# Antibody substitutions against a streptococcal relaxase

The target is a truncated MobA family endonuclease relaxase from Streptococcus.

Target sequence: MIELSNTNKQYQEIKDELVLEIAEIDMKLEETQEKIATLNKMVEVLINLKSEDHETRKLAKYDFAQMNMTESITLDRLNTDILKLQQELGNEINEYEEIARRQDSFVKIINTNKFTVLKFHENALLE

Starting antibody Fv, each chain numbered sequentially: VH: QVQLQESGPGLVKPSETLSLTCTVSGYIMFDYTSWNWIRQPFGKGLEWMGYIYGSGDTNFNPSLKNRVTISRDTSKNQFSLKLSSVTAADTAVYYCARLSPSGSFRYWGQGTTVTVSS VL: DIQMTQSPSSLSASVGDRVTITCRASQDIFNSLNWYQQKPGKAPKLLIYYASNLASGVPSRFSGSGSGTDYTFTISSLQPEDIATYFCQQSESLPITFGGGTKLEIK

Co-folded model of the target and the binder:
Amino acid sequence: MIELSNTNKQYQEIKDELVLEIAEIDMKLEETQEKIATLNKMVEVLINLKSEDHETRKLAKYDFAQMNMTESITLDRLNTDILKLQQELGNEINEYEEIARRQDSFVKIINTNKFTVLKFHENALLE
Amino acid sequence: QVQLQESGPGLVKPSETLSLTCTVSGYIMFDYTSWNWIRQPFGKGLEWMGYIYGSGDTNFNPSLKNRVTISRDTSKNQFSLKLSSVTAADTAVYYCARLSPSGSFRYWGQGTTVTVSS
Amino acid sequence: DIQMTQSPSSLSASVGDRVTITCRASQDIFNSLNWYQQKPGKAPKLLIYYASNLASGVPSRFSGSGSGTDYTFTISSLQPEDIATYFCQQSESLPITFGGGTKLEIK
Repeated sequence: MIELSNTNKQYQEIKDELVLEIAEIDMKLEETQEKIATLNKMVEVLINLKSEDHETRKLAKYDFAQMNMTESITLDRLNTDILKLQQELGNEINEYEEIARRQDSFVKIINTNKFTVLKFHENALLE
Repeated sequence: QVQLQESGPGLVKPSETLSLTCTVSGYIMFDYTSWNWIRQPFGKGLEWMGYIYGSGDTNFNPSLKNRVTISRDTSKNQFSLKLSSVTAADTAVYYCARLSPSGSFRYWGQGTTVTVSS
Repeated sequence: DIQMTQSPSSLSASVGDRVTITCRASQDIFNSLNWYQQKPGKAPKLLIYYASNLASGVPSRFSGSGSGTDYTFTISSLQPEDIATYFCQQSESLPITFGGGTKLEIK
């Protein structure tokens, strides 16, 4: 009873740490992807402002105003910022996958050890 | 912003295969992301049907007895449900959803009603 | 399979009341317990994740507590827009399972 209670407490502590860690990076991933989508929309707006189609230009002028764009926003600046954010996203995905692999490995270790719980007590259980 | 949208036929004949697709926008389906199908019979509770990871690995609810197949097409950022040998009991609203790392479903499609009728 | 027993199945309360809904899991779920609000014709909306964390954009009158097998969802001061069905859900063990729901009505 006491040994099983300590194992559950340790399981809970490790689980809490992993859940908090991966949840934080998942939020960063969502934010970075939203930033990229916004910049890609701005690129589309700048291209469409020079479209030969009148209705396309009209919509682009509307979107330009709605997004509070200014003349200082150029395709070169947007593409540079997109590339930086894509690098950031790649790093965040790698971090997420590293934490997810640790979480998956932790669950596999616990499930494997359930048949031999007494052998994997704090001094013997998680080996 | 992350959005999920179900599509597919709303009417399926008994014994045939129900087929739905979920289109994901605003989030890339990478290997350790989990993409889920959940259904709700009218006026009843929610039933988890299964998920697919971006890697292609799957897990299904055993209560559905191997009738479920989930697949994905990462180039289209889509994943799909097939439920074979349907009966009237499979009439429900079908949702797609992403399972977050905390084990919660933060993002849901709006749901699509599928009716199984002879 | 982990069964989620949610109570009560229906509840009627007045605006301003404190509302409490409970979920009991058939085994320890180690805080992998989430709460959802569902209005008619809509998908569920996440309110509380990992037992006690408020989801983004959710009003602070909603809260969650508990551990082990016993979890509680609370609305500190009921508002008219809180009329909905509420569900708990566990993700400790596959298959993922939901509580039967609590239909909340205003008197």

Every structure and change in binding described here is predicted, not measured.

## Candidate 1

Q: Do heavy-chain R98K and P101L, both in CDR-H3, leave predicted binding unchanged?

A: No, it goes up. Proline packed on target I22, D26 and Y96. Leucine trades D26 for I99 and A100 and adds a backbone hydrogen bond to Q103. Better hydrophobic packing may outweigh losing arginine's salt bridge to target D26, though neither substitution is tested alone. Both enter the running best.

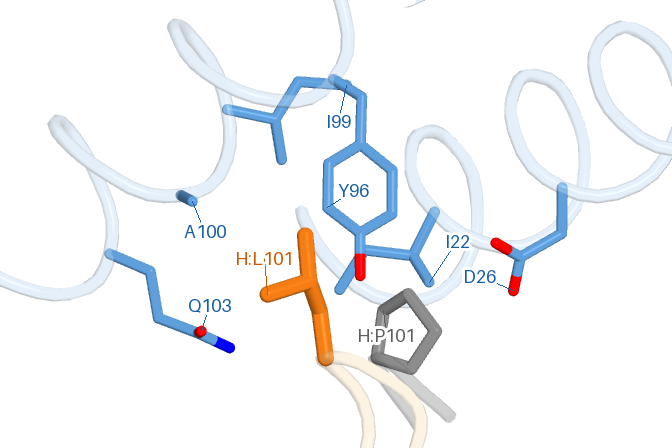
Heavy-chain P101L near target I22, Y96, I99 and A100, with the old side chain gray, the new orange and target residues blue. Here and below, any dashes link polar atoms that lie close in one sampled model; the discussion ignores those that don't recur across predictions.

## Candidate 2

Q: Do heavy-chain Y32W and light-chain N31Q leave modelled binding better or worse than the running best?

A: Far worse. In CDR-H1, tyrosine lay against target Y96, E97, A100 and R101; tryptophan only grazes E97, and the pose shifts. Glutamine gains a hydrogen bond to target Q12, but the pair is dropped.

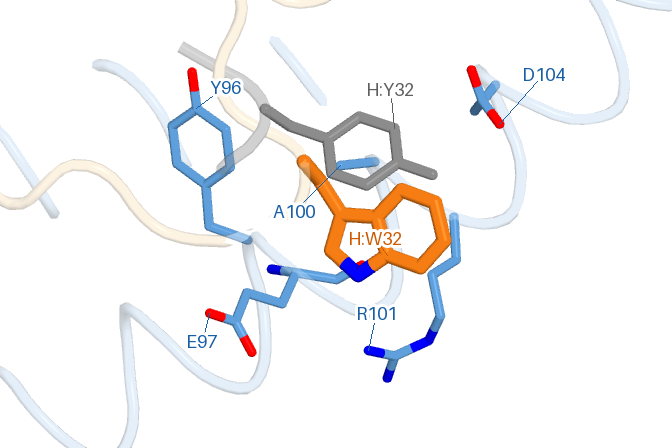
Heavy-chain Y32W near target Y96, E97, A100 and R101.

## Candidate 3

Q: Help me check this: is the heavy-chain Y32A version predicted to bind better than the running best?

A: Yes, it does. Alanine retains packing on target Y96, and its backbone hydrogen-bonds to E97. Heavy-chain K98 also gains a hydrogen bond to target Y96. Removing the ring probably lets the loop settle against the helix. Y32A is kept.

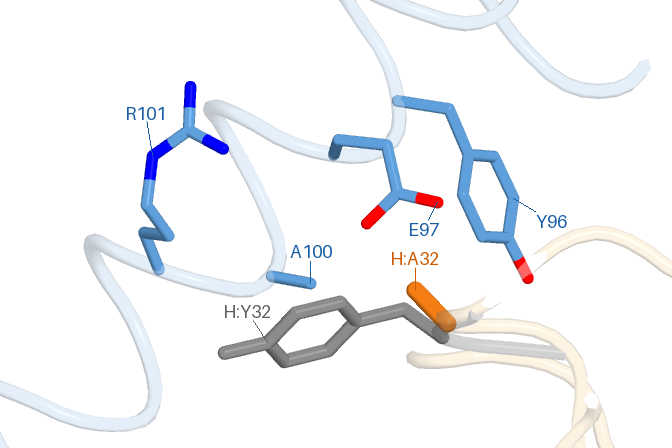
Heavy-chain Y32A near target Y96 and E97.

## Candidate 4

Q: What does light-chain N53Y do to predicted affinity?

A: Nothing meaningful. Asparagine in CDR-L2 had no steady contact, whereas tyrosine packs on target V19 and L20. The contacts do not explain why this brings no gain, and it is left out.

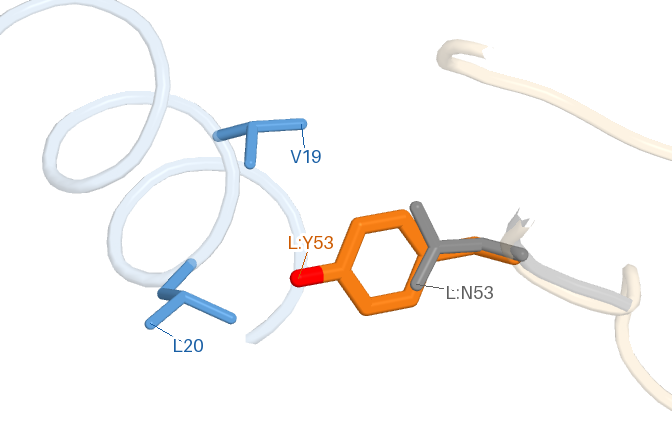
Light-chain N53Y near target V19 and L20.

## Candidate 5

Q: Do heavy-chain Y53E and light-chain E92D leave computed binding unchanged?

A: Yes, essentially. Heavy-chain 53 makes no steady contact either way. In CDR-L3, aspartate loses glutamate's packing on target Y11 but preserves the hydrogen bond to it and the salt bridge to K15, suggesting either acid serves. Neither substitution is kept.

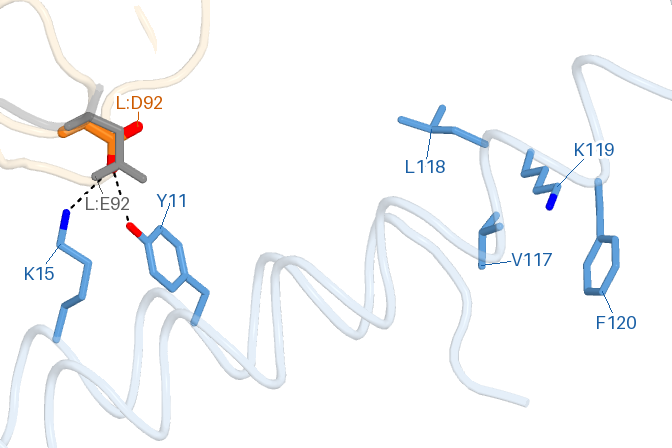
Light-chain E92D near target Y11 and K15.

## Candidate 6

Q: Is binding expected to be better or worse with heavy-chain L101V and light-chain E92M?

A: Much worse. The shorter valine loses target I99 and the backbone hydrogen bond to Q103. Uncharged methionine abandons target Y11 and K15 for I110, and the pose shifts. Either change could be responsible, and both are discarded.

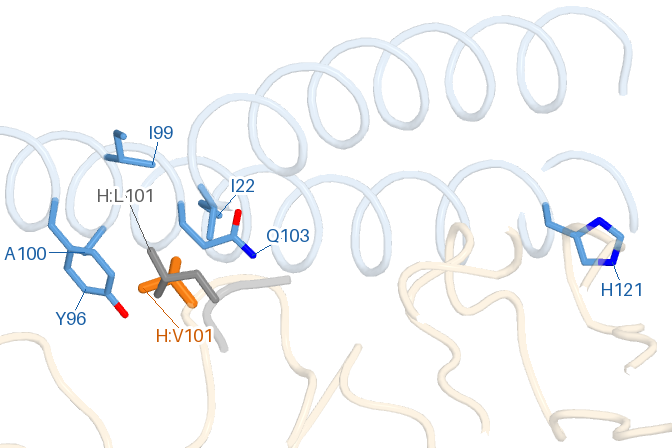
Heavy-chain L101V near target I22, Y96, I99 and Q103.

## Candidate 7

Q: Do heavy-chain F30I and G103L make a better predicted binder than the running best?

A: No, a far poorer one. Phenylalanine spanned target L29, I93, Y96 and E97; isoleucine reaches only I93 and Y96. Leucine, replacing a glycine without steady contacts, just brushes target Q103. Lost ring packing or a constrained CDR-H3 could explain the shifted pose. Neither is retained.

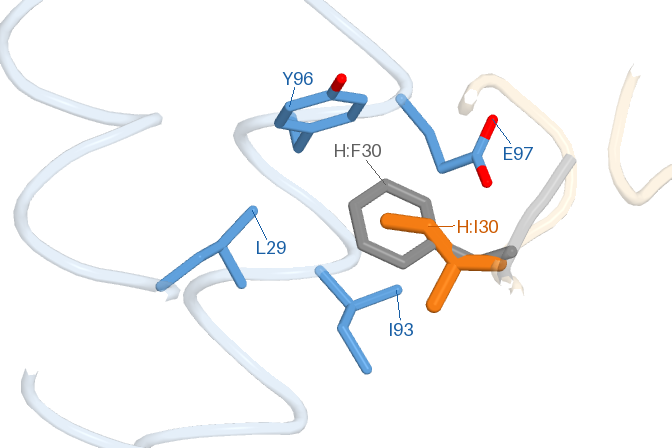
Heavy-chain F30I near target L29, I93, Y96 and E97.

## Candidate 8

Q: What do light-chain S32W and L94E do to modelled affinity?

A: They lower it. Tryptophan in CDR-L1 packs on target K15 and V19, but serine's hydrogen bond to K15 disappears, as does that from the light-chain F30 backbone. Position 94 makes no steady contact, so the lost bonds are the likelier cause. The pair is dropped.

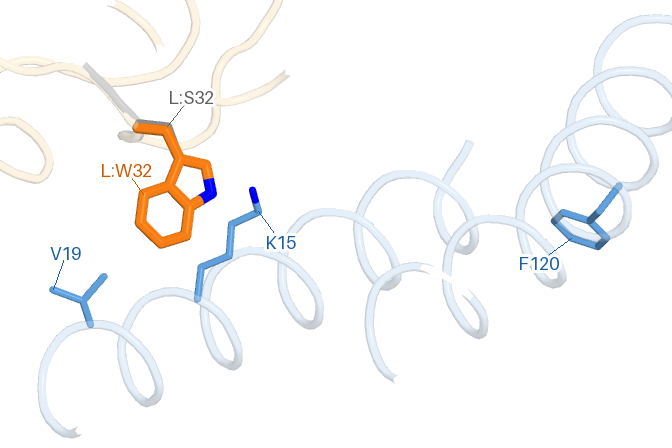
Light-chain S32W near target K15 and V19.

## Candidate 9

Q: Does heavy-chain G26A leave predicted binding unchanged?

A: Yes, about unchanged. Glycine in CDR-H1 skimmed target Q33, and alanine also skims A37. The added methyl seems tolerated but contributes little, so the running best stands.

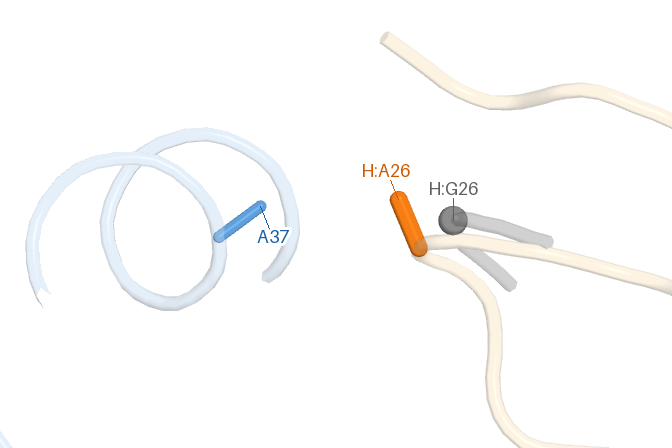
Heavy-chain G26A near target A37.

## Candidate 10

Q: Do heavy-chain L99S and light-chain L94M leave computed binding better or worse?

A: Neither; it looks about equal. Both leucines lacked steady contacts, as does methionine, and serine only grazes target Y96. These positions appear to carry little of the interface, and both keep leucine.

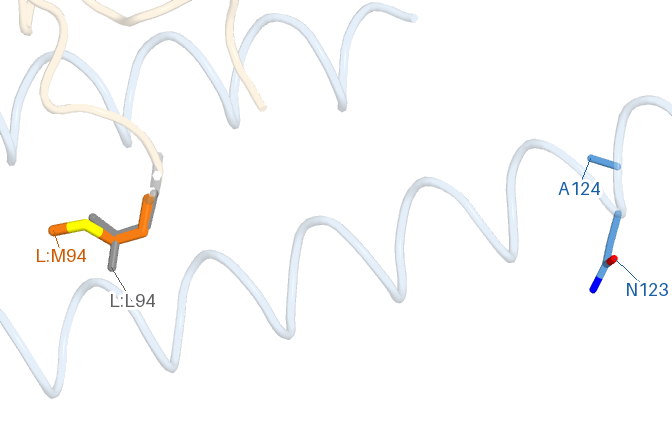
Light-chain L94M near target N123 and A124.

## Candidate 11

Q: Is the version with heavy-chain D31H and L99Q predicted to beat the running best?

A: No, they are on par. Histidine removes aspartate's like-charge encounter with target E97 and keeps the backbone hydrogen bond to it. Glutamine brushes target Y96. The repulsion may have cost little, and neither substitution is adopted.

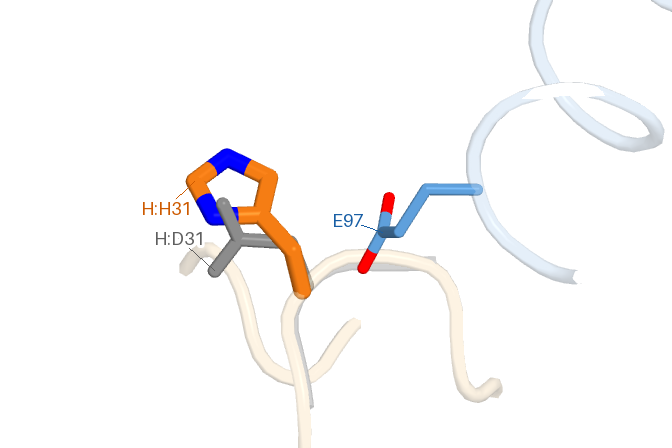
Heavy-chain D31H near target E97.

## Candidate 12

Q: What do heavy-chain A32W and light-chain E92Y do to expected affinity?

A: They lower it sharply, and both are discarded. The complex cannot be modelled confidently, so new contacts are unknown. Plausibly, tryptophan crowds alanine's place beside target Y96 and E97, while tyrosine cannot replace the salt bridge to K15.

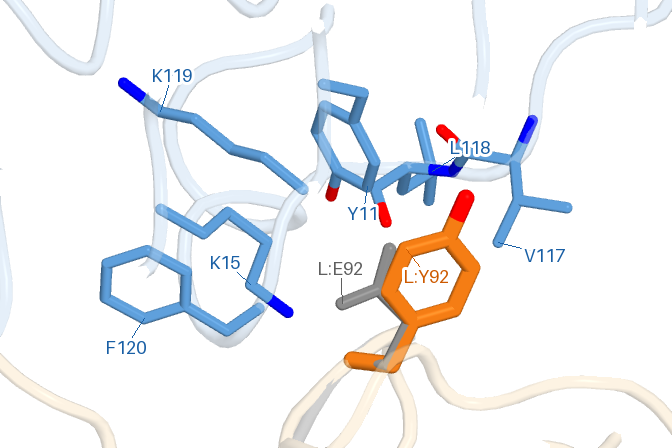
Light-chain E92Y, laid onto the earlier design's pose, near target Y11 and K15.

## Candidate 13

Q: Do heavy-chain L101G and light-chain S93R leave modelled binding unchanged?

A: No, it goes down. Glycine surrenders leucine's packing on target I22, Y96, I99 and A100, making only a backbone hydrogen bond to Y96. Arginine grazes target N111, where serine had no steady contact, and the pose shifts. The vacated hydrophobic patch probably contributes. Neither is kept.

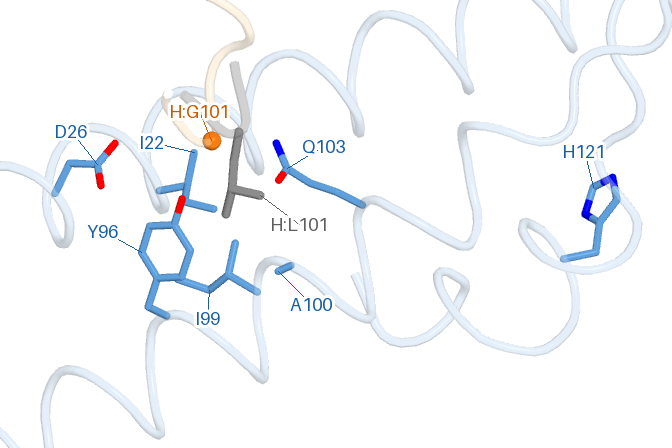
Heavy-chain L101G near target I22, Y96, I99 and A100.

## Candidate 14

Q: With heavy-chain A32S and L101F, is predicted binding better or worse?

A: Far worse. Serine adds a hydrogen bond to target E97, and phenylalanine covers leucine's patch but loses the backbone bond to Q103. Heavy-chain K98 and S102 lose their bond to target Y96 and packing on I22, respectively. Crowding is possible, though the contacts hardly explain so large a fall. Both are dropped.

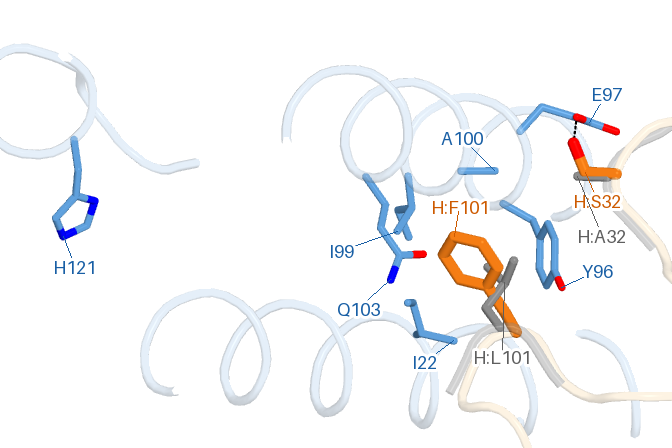
Heavy-chain L101F and A32S near target I22, Y96, E97 and Q103.

## Candidate 15

Q: Is the light-chain S32K version a better computed binder than the running best?

A: No, it is much poorer. Serine's hydrogen bond to target K15 gives way to two positive charges close together, and light-chain F30 and Y50 also lose contact with K15. Repulsion is the likely cause, and serine stays.

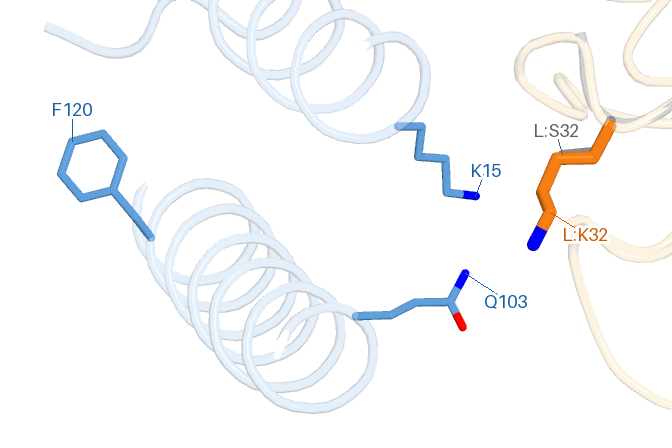
Light-chain S32K near target K15.

## Candidate 16

Q: What do heavy-chain G26A and R106I do to predicted affinity?

A: They raise it. Alanine again skims target Q33 and A37; since it was neutral alone, R106I probably drives the gain. Isoleucine in CDR-H3 forfeits arginine's salt bridge to target E30 and only brushes D26. Heavy-chain Y107 now hydrogen-bonds to E30 and packs on it, but both contacts also appear in a poorer candidate, so the explanation is incomplete. Both substitutions are kept.

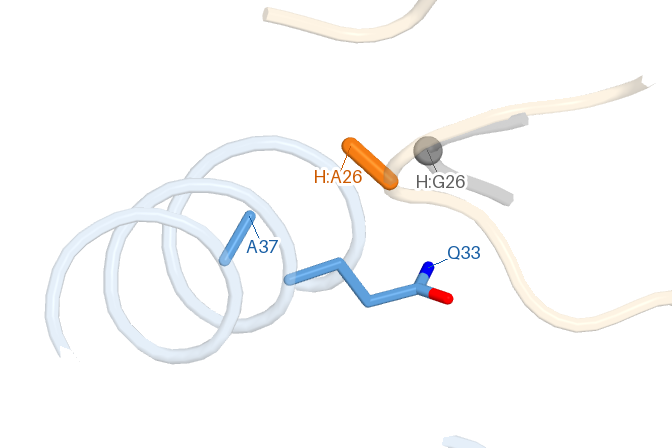
Heavy-chain G26A near target Q33 and A37.

## Candidate 17

Q: Do heavy-chain T33L and K98F leave modelled binding unchanged?

A: No, it goes down. Leucine packs on target Y96 as threonine did, but phenylalanine cannot make lysine's hydrogen bond to it. Heavy-chain F30 and D31 also lose contact with target E97, suggesting that the added bulk disturbs CDR-H1. Neither is adopted.

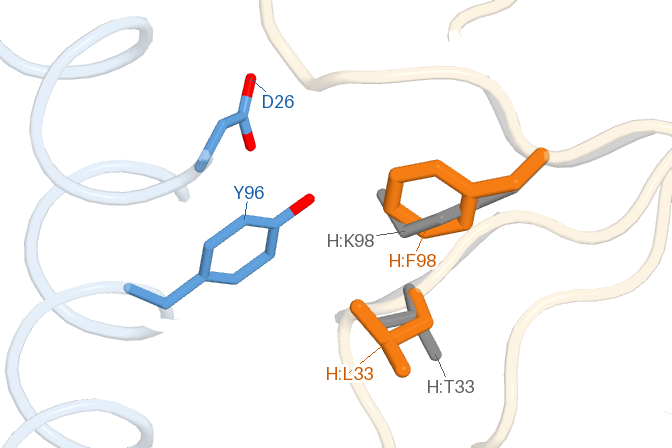
Heavy-chain T33L and K98F near target D26 and Y96.

## What this target wants

The overall best is candidate 16, carrying heavy-chain G26A, Y32A, R98K, P101L and R106I. It has a confidently modelled interface and is predicted to bind far better than the start.

Final sequence: VH: QVQLQESGPGLVKPSETLSLTCTVSAYIMFDATSWNWIRQPFGKGLEWMGYIYGSGDTNFNPSLKNRVTISRDTSKNQFSLKLSSVTAADTAVYYCAKLSLSGSFIYWGQGTTVTVSS VL: DIQMTQSPSSLSASVGDRVTITCRASQDIFNSLNWYQQKPGKAPKLLIYYASNLASGVPSRFSGSGSGTDYTFTISSLQPEDIATYFCQQSESLPITFGGGTKLEIK

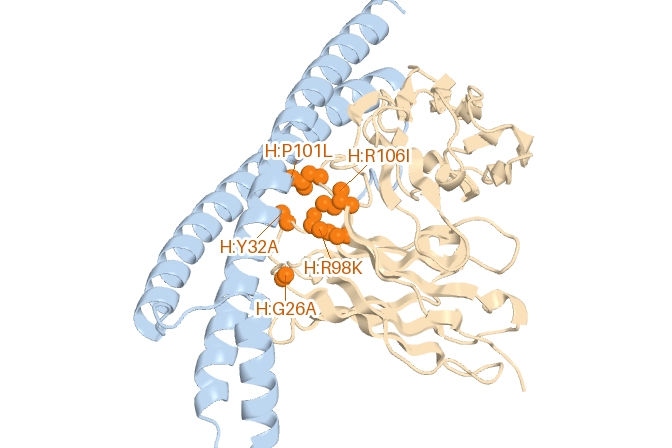
The final complex, with the target pale blue, the binder pale orange and side chains that differ from the start as orange spheres.

Around target Y96, the predictions favor closely fitted heavy-chain side chains: phenylalanine at 30, alanine at 32, a hydrogen-bonding lysine at 98, and leucine at 101 across target I22, I99 and A100. They also favor isoleucine over arginine at 106, with Y107 engaging target E30. Of these substitutions, only Y32A is tested alone.

Around target K15, they favor the original light-chain partners: a small hydrogen-bonding serine at 32, an acid at 92, and the rings of F30 and Y50.

Above all, they argue against positive charge beside target K15. Paired substitutions also caution against large rings at position 32 of either chain, losing the acid at light-chain 92, and shrinking or enlarging heavy-chain L101.